Nanobody recognition of a molybdenum cofactor guanylyltransferase

The target is molybdenum cofactor guanylyltransferase from Wohlfahrtiimonas: MSRIIGLILSGGAGSRLGGVNKGLVDIAGKPLAAHVYDRLAPQVDAVYLSANHDQAAYRNICANIIEDQPEFYRDGPLAGLHSLIPYVDADDLIQVVTCDAPLLPRDLVAVQQDYLRAHQLDAVWPSDGERDHYGVLMVKGRCLPELTQLLKDQKRRIRDFLTQMNSGAVPFADPTAFINGNDSAALERIATILKDKTC

The starting nanobody, numbered sequentially along its chain, is: QVQLVESGGGLVRTGGSLRLSCAASGSISEDVSMKWYRQAPGLQREWIATIEDDGPNDYASSVEGRFTGSRENEETVYLYLNNLEPEDTAVYYCEVEDLLRDEDYWGQGTQVTVSS

Predicted complex (target, then binder):
């Protein structure tokens, strides 16, 4: 029986915003990554969080912390996805999200899974009419082994991975659902939406 | 809407040194790759360095041992040019690859001129 496995990517260097890991920045009473976890966890069977530092703090958010393999340490988001390989089966679906997108749709996984199956795709990502959100991809577990050769070839873009398979964009109507907390203005907007409650 | 601004170029004598900087303005994603290129008159743009957050940088053989890069944060990188030679005369560019958005950003470049 196939599972749906969530993966939260904690992101880059950790030196941004004055040396604080972005996923650990508090917004509306808890860390950005905690908001992401709360949106993703109800939609999946298990959640892993990829982090190369601050693991003790992230463990307060997600019990399953994974780290890049030594060969691909800090080689970008594909290295984080590669670290999930030992924990997934070929028939699993993997829902990847970034730690700075706390407004993910509560039906994200269901919508992407239905689209992937209806169109016989190996991977999908949301498109909101303004932007493709490759960091919010769903992919079949059987596709993950291809990451090893990509990383050895120094291919680090998520798009480099997606071109290896049948993949496509899933329409989502609301661009605010995928807003990233990349700066103070974005964080303020996110905080306002979260305090407006509900869902 | 990320813009990159290179600075620090100028005229220097053979054997001299310069520090180039590249600063991103606007909000970039958390997963980027930052690189330096140069383009001498009449030649193709040449990769010269990839600047890593945490770990050793990669350099083209033509500059290894003379040029050193560093990254201050996700938005700013430096390239230290030492023991400059006339062959190093070029416009120097930084590139930011957004690994999540599949987007490339380039600066307008900064001119380095090495006189004998």
């Amino acid at each position: 029986m196939s599972r749906i496995i969530g993966l939260i990517l904690s992101g880059g260097a950790g030196s941004r915003l004055g040396g604080v890991n972005k996923g650990l920045v508090d917004i509306a009473g808890k860390p950005l990554a905690a908001h992401v976890y709360d949106r993703l966890a109800p939609q999946v069977d298990a959640v892993y969080l990829s982090a190369n530092h601050d693991q003790a703090a992230y463990r307060n958010i997600c019990a399953n912390i994974i780290e890049d393999q030594p060969e691909f340490y800090r080689d970008g988001p594909l290295a984080g996805l590669h670290s999930l390989i030992p924990y997934v089966d070929a028939d699993d679906l993997i829902q990847v999200v970034t730690c700075d997108a706390p407004l993910l749709p509560r039906d994200l996984v269901a919508v992407q899974q239905d689209y992937l199956r209806a169109h016989q795709l190996d991977a999908v990502w949301p498109s909101d009419g303004e932007r493709d959100h490759y960091g919010v991809l769903m992919v079949k577990g059987r596709c993950l082994p291809e990451l090893t050769q990509l990383l050895k070839d120094q291919k680090r873009r998520i798009r480099d991975f997606l071109t290896q398979m049948n993949s496509g964009a899933v329409p989502f109507a609301d661009p605010t659902a995928f807003i990233n907390g990349n700066d103070s203005a974005a964080l303020e907007r996110i905080a306002t939406i979260l305090k407006d409650k509900t869902c | 809407q990320v813009q990159l601004v290179e600075s620090g170029g100028g005229l220097v004598r053979t054997g001299g040194s310069l520090r180039l900087s590249c600063a991103a303005s606007g909000s970039i994603s958390e997963d980027v790759s930052m690189k330096w290129y140069r383009q001498a008159p009449g030649l193709q743009r040449e990769w010269i360095a990839t600047i890593e957050d945490d770990g050793p940088n990669d350099y083209a053989s033509s500059v290894e041992g003379r040029f050193t890069g560093s990254r201050e944060n996700e938005e700013t990188v430096y390239l230290y040019l030492n023991n400059l030679e006339p062959e190093d005369t070029a416009v120097y560019y930084c590139e930011v690859e957004d690994l999540l958005r599949d987007e490339d950003y380039w600066g307008q470049g900064t001119q380095v001129t090495v006189s004998s």

All structures and binding outcomes here are computational predictions, and none has been measured.

1. L100I alters a CDR3 leucine that rests on target P77, T98 and I158. The predicted consequence is strengthened binding, and the mutation is kept. Isoleucine touches the same three residues, so its branching may simply fit this largely nonpolar patch better.

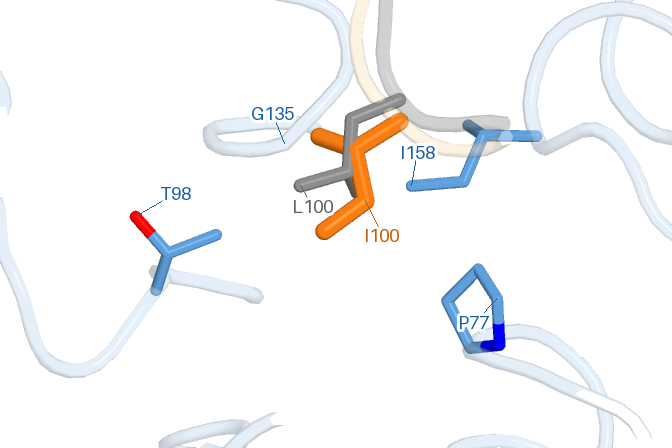
L100I, with the old side chain gray, the new one orange, and target P77, T98, G135 and I158 blue. Each close-up shows one of several predicted models, with close polar atoms joined by dashes; the text counts only contacts that most of the models share.

2. I28F enlarges a CDR1 residue that grazes target K22 and N182. Compared with the best design so far, it is predicted to preserve affinity, and it is not retained. The F28 backbone hydrogen-bonds to target N182, but bonds elsewhere to target D183 and R74 disappear, perhaps cancelling the gain.

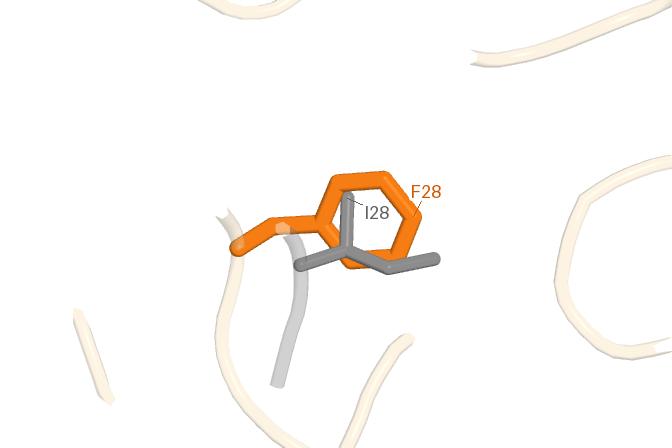
I28F, with no target residue near enough to draw.

3. D31G+L99D+D102N+E103Y changes CDR1 and CDR3. Binder D31 touches target G11, G12 and P77; L99 meets target P77 and R156 through I158; D102 forms salt bridges with target R157 and R159; and E103 makes little contact. The variant seems, by prediction, to bind far less strongly and is discarded. It cannot be placed reliably on the target, so lost packing and charge pairing are only possible causes.

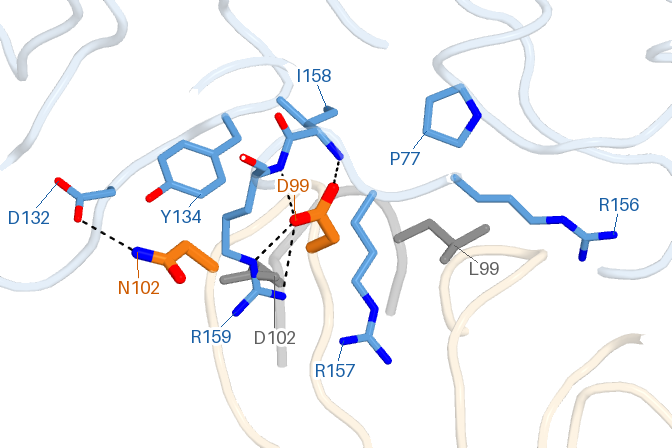
L99D+D102N beside target P77, Y134, R157 and R159.

4. E30P+D53L+I100F replaces CDR1 E30, which touches target G11 and K22, CDR2 D53, which pairs with target R74, and I100 on its nonpolar patch. The modelled complex is likely much looser than with the best design so far, which stands. The binder shifts: F100 lies against target L9, G11, G12, G76 and P77, the P30 backbone bonds to target R74, and L53 has no stable partner. Ring bulk or proline rigidity may force the rearrangement.

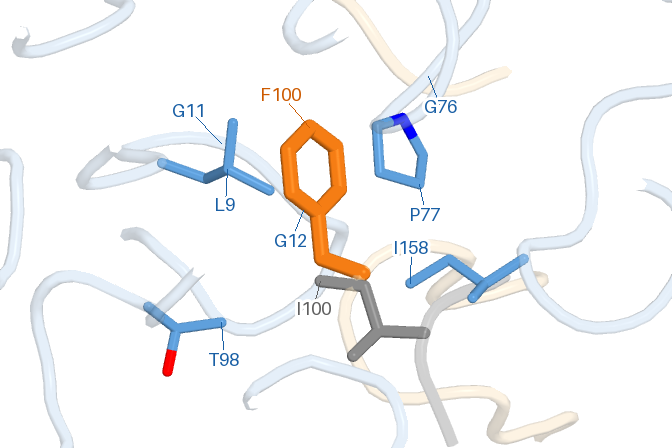
I100F among target L9, G11, P77, T98 and I158.

5. E30L+D31F+S33L+E103V replaces two CDR1 acids lying against target G11 and two residues with little or no contact. It renders the binder more potent in predicted binding, and all four mutations are carried forward. L30 nestles against target S10, G11, S15, T98 and C99 and shares a backbone hydrogen bond with G12, while F31 covers target L9, G11, G12, G76 and P77. L33 and V103 remain peripheral. This glycine-rich surface probably favors nonpolar groups over carboxylates, which are costly to bury, although no single mutation can be credited.

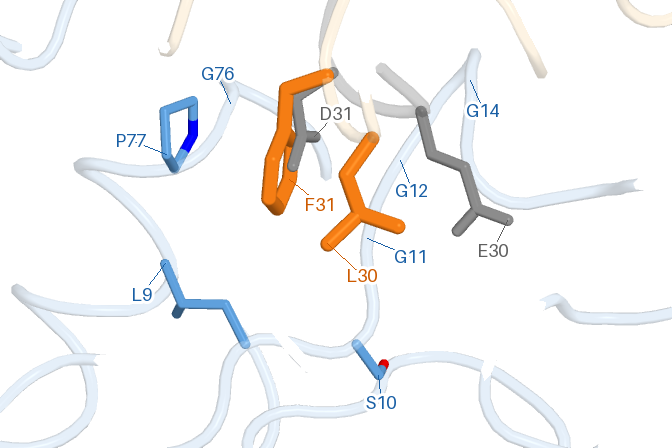
E30L+D31F beside target L9, S10, G11, G12 and P77.

6. L30I+L33F+D53Y+D98E alters the newly packed L30, D53 beside target A13, and two residues that skim target R156 and R157. The computed consequence is weakened binding, and the variant is dropped. F33 gains packing against target R156, and Y53 against target G14 and R16, but I30 loses target S10, C99 and the backbone bond to G12. Branching near the backbone may suit position 30 poorly.

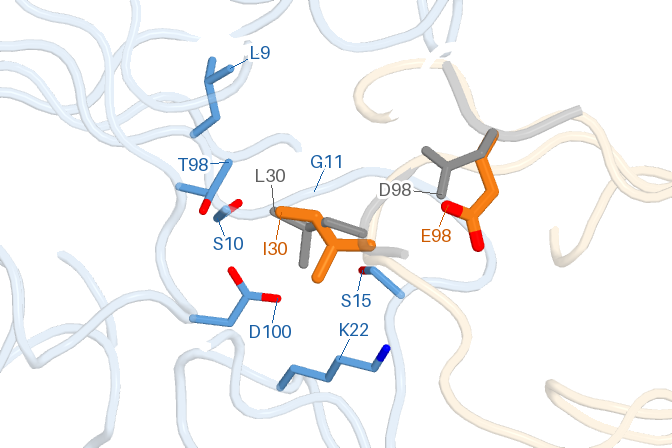
L30I+D98E, shown with target G11, S15, K22, T98 and D100.

7. I28L+D53Q+R101D changes I28, whose backbone bonds to target K22, D53 beside target A13, and CDR3 R101, close to the like charge of target R131. It is predicted to preserve affinity and is not adopted. L28 keeps the bond, Q53 hydrogen-bonds to the target A13 backbone, and D101 forms a salt bridge with target R131. These contacts do not explain the lack of gain.

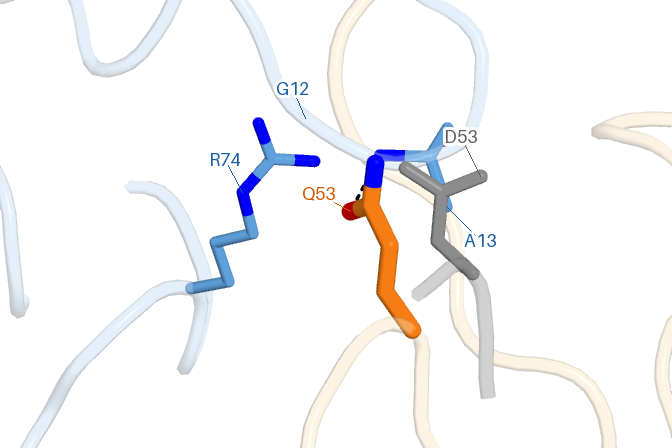
D53Q beside target G12, A13 and R74.

8. L30Y+V32T+D104E alters L30 on the glycine-rich surface, V32 against target A13, and CDR3 D104, paired with target R157. In the model, it appears to bind much less strongly than the best design so far and is set aside. E104 keeps the salt bridge, but T32 loses steady contact, and Y30 bonds to target G23 instead of G12. Tyrosine may be too bulky here, or threonine too polar.

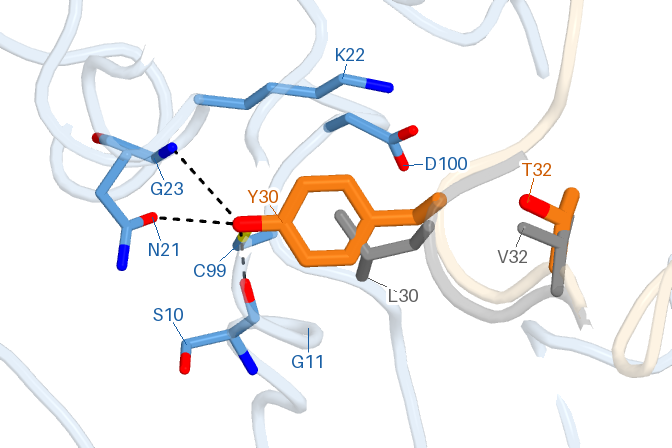
L30Y+V32T with target S10, G11, K22, G23 and D100.

9. L30E+L33S+L99D+V103E restores starting residues at the well-packed position 30 and two peripheral sites, and replaces the leucine lying on target P77, R156 and R157. The predicted complex is far looser, so none of this is kept. E30 gains a salt bridge to target K22 but sheds most of its packing, while D99 retains leucine's partners. The cost of stripping water from two carboxylates is a plausible cause.

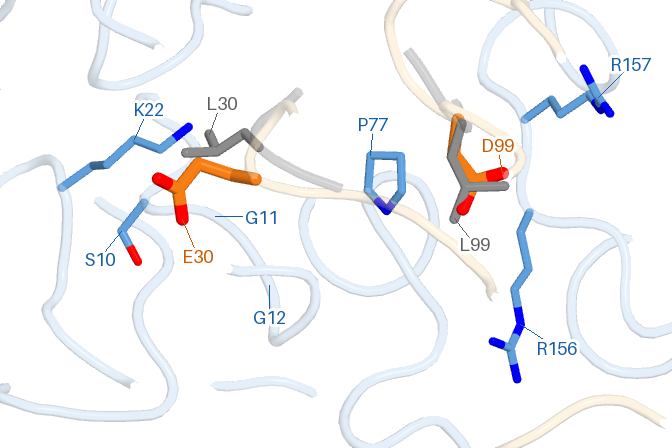
L30E+L99D with target G11, K22, P77, R156 and R157.

10. S29D+V32I+L99I changes CDR1 S29, which brushes target G14, K22 and N182, V32 on target A13, and L99, whose backbone bonds to that of target I158. It is expected to render the binder far less potent and is rejected. D29 sits near the like charge of target D100, I32 has no lasting contact, and I99 loses the backbone bond. Repulsion and altered loop geometry may both contribute.

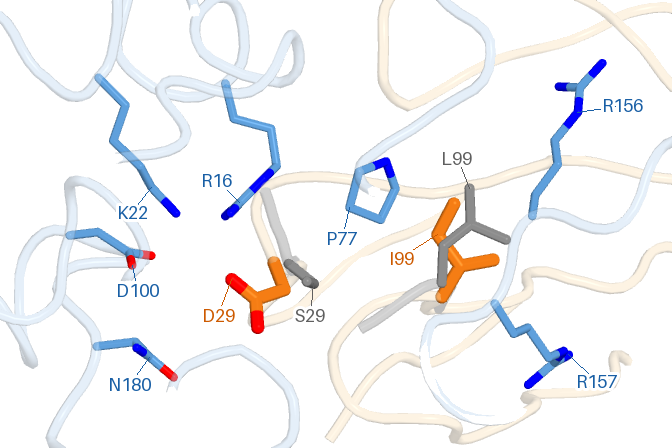
S29D+L99I with target K22, P77, D100, R156 and R157.

11. I28Y+L30M+D54E replaces I28 at target K22, L30 on the glycine-rich surface, and CDR2 D54, paired with target R74. The predicted consequence is preserved binding, and the best design so far stays. Y28 loses the K22 bond, E54 trades its salt bridge for a hydrogen bond to target H53, and M30 reproduces leucine's packing. Flexible, nonpolar methionine seems a reasonable substitute.

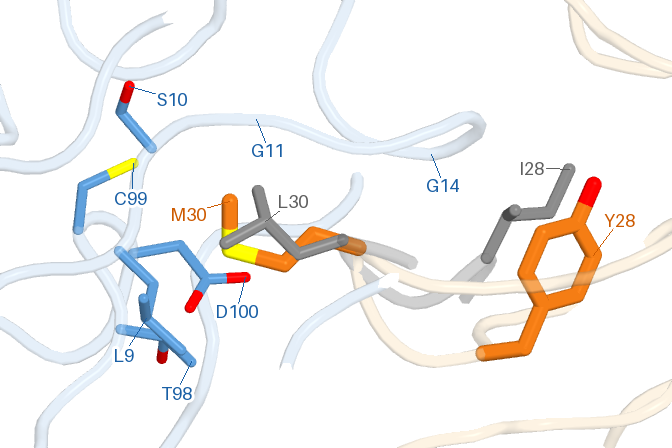
I28Y+L30M with target S10, G11, G14, T98 and C99.

12. R101D alone reverses the charge next to target R131. Compared with the best design so far, it is predicted to leave affinity about the same and is not retained. A salt bridge again replaces the like-charge contact, suggesting that this pair contributes little, perhaps because water screens it.

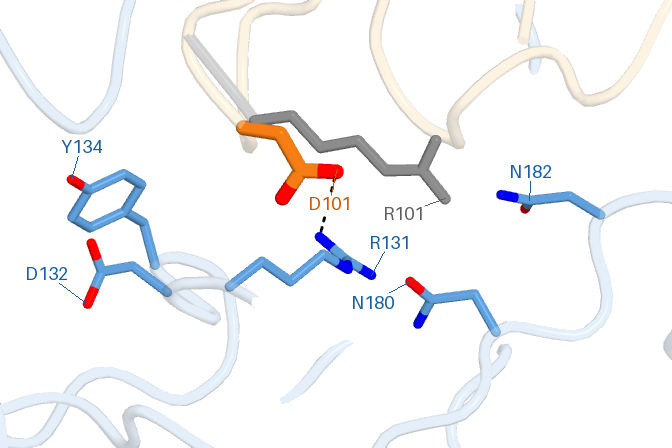
R101D beside target R131, D132 and Y134.

13. E52F+D53Q+N57P alters CDR2, where E52 grazes target R156, D53 rests on target A13, and N57 has no steady partner. The variant seems, by computation, to bind more strongly and becomes the best design so far. F52 lies against target R74 and R156, Q53 meets target G14, and P57 only brushes R74. An aromatic face can pack well against arginine, and proline may stiffen the loop, but their effects are not separated here.

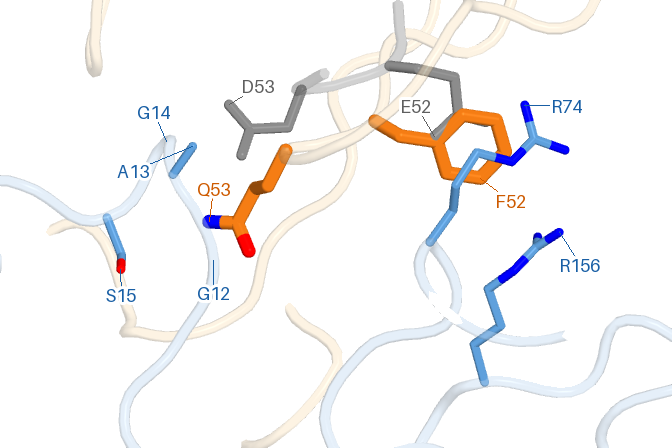
E52F+D53Q with target A13, G14, R74 and R156.

14. L33Y+F52W+Q53I changes L33, near target R156, along with F52 on the two arginines and Q53 on target G14. The modelled complex is likely far looser, and the variant is discarded. The binder shifts, all three new residues make only glancing contact, and L30 loses target S10 and K22. The larger rings may not fit the earlier orientation.

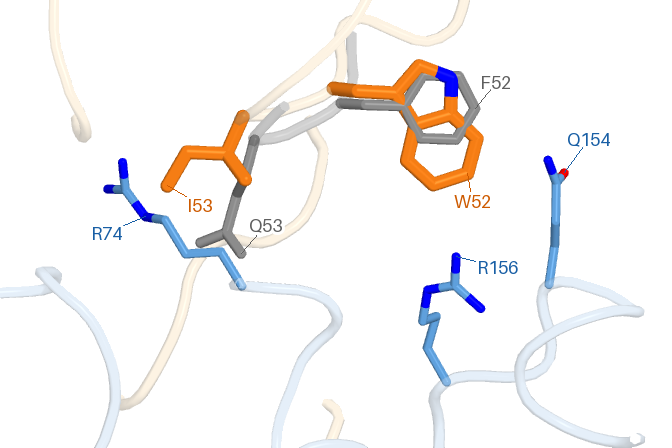
F52W+Q53I, with the old binder laid onto the new pose, beside target R74, Q154 and R156.

15. F52I alone removes the ring that meets target R74 and R156. It renders the binder less potent in predicted binding, so F52 stays. I52 finds no stable contact, suggesting that hydrophobicity is insufficient without phenylalanine's reach and flat face.

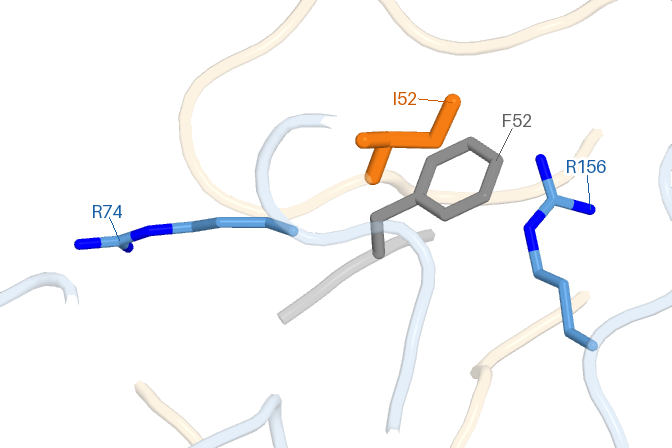
F52I beside target R74 and R156.

16. I28Y+L99Y+I100L replaces I28 and L99, whose backbones bond to target K22 and I158 respectively, and I100, which also touches I158. The predicted consequence is greatly weakened binding, and the variant is dropped. Both bonds vanish, although Y99 keeps leucine's packing partners, and L100 touches target P77 instead of I158. The lost bonds probably add to the cost of undoing L100I.

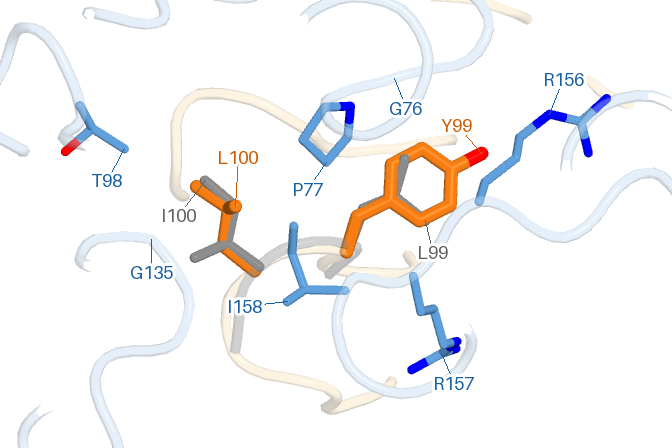
L99Y+I100L with target P77, R156, R157 and I158.

The best design overall is variant 13, which carries E30L+D31F+S33L+E52F+D53Q+N57P+L100I+E103V. Its interface is modelled with confidence, and it is predicted to bind far more strongly than the starting nanobody.

Its sequence is: QVQLVESGGGLVRTGGSLRLSCAASGSISLFVLMKWYRQAPGLQREWIATIFQDGPPDYASSVEGRFTGSRENEETVYLYLNNLEPEDTAVYYCEVEDLIRDVDYWGQGTQVTVSS

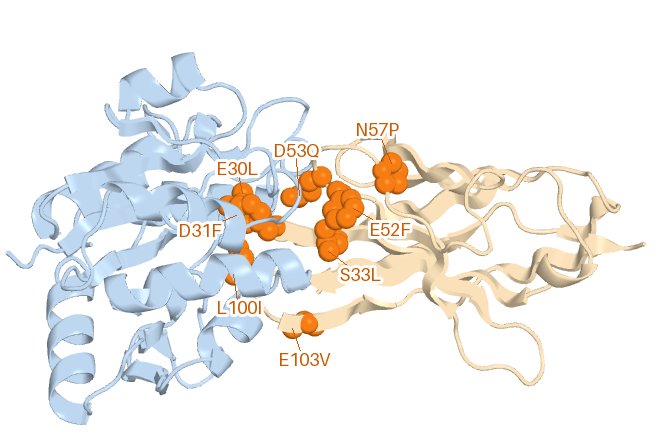
The final complex, with the target pale blue, the binder pale orange, and side chains that differ from the start as orange spheres.

The predictions favor nonpolar side chains of particular shapes in all three binder loops. In CDR1, leucine or perhaps methionine at 30 and phenylalanine at 31 cover the surface around target G11. In CDR2, phenylalanine at 52 reaches target R74 and R156. In CDR3, leucine at 99 and isoleucine at 100 fit the patch around target P77 and I158, while the acids E97, D102 and D104 pair with target R157, and D102 also with R159. Backbone hydrogen bonds from binder 28 and 99 accompany this packing, whereas reversing the charge at 101 brings no predicted benefit.

The predictions disfavor isoleucine at binder 52 and leucine at 100. On the less direct evidence of combined mutations, they also argue against acids at 29 through 31, isoleucine, proline or tyrosine at 30, replacement of V32 or L99, tryptophan at 52 and phenylalanine at 100.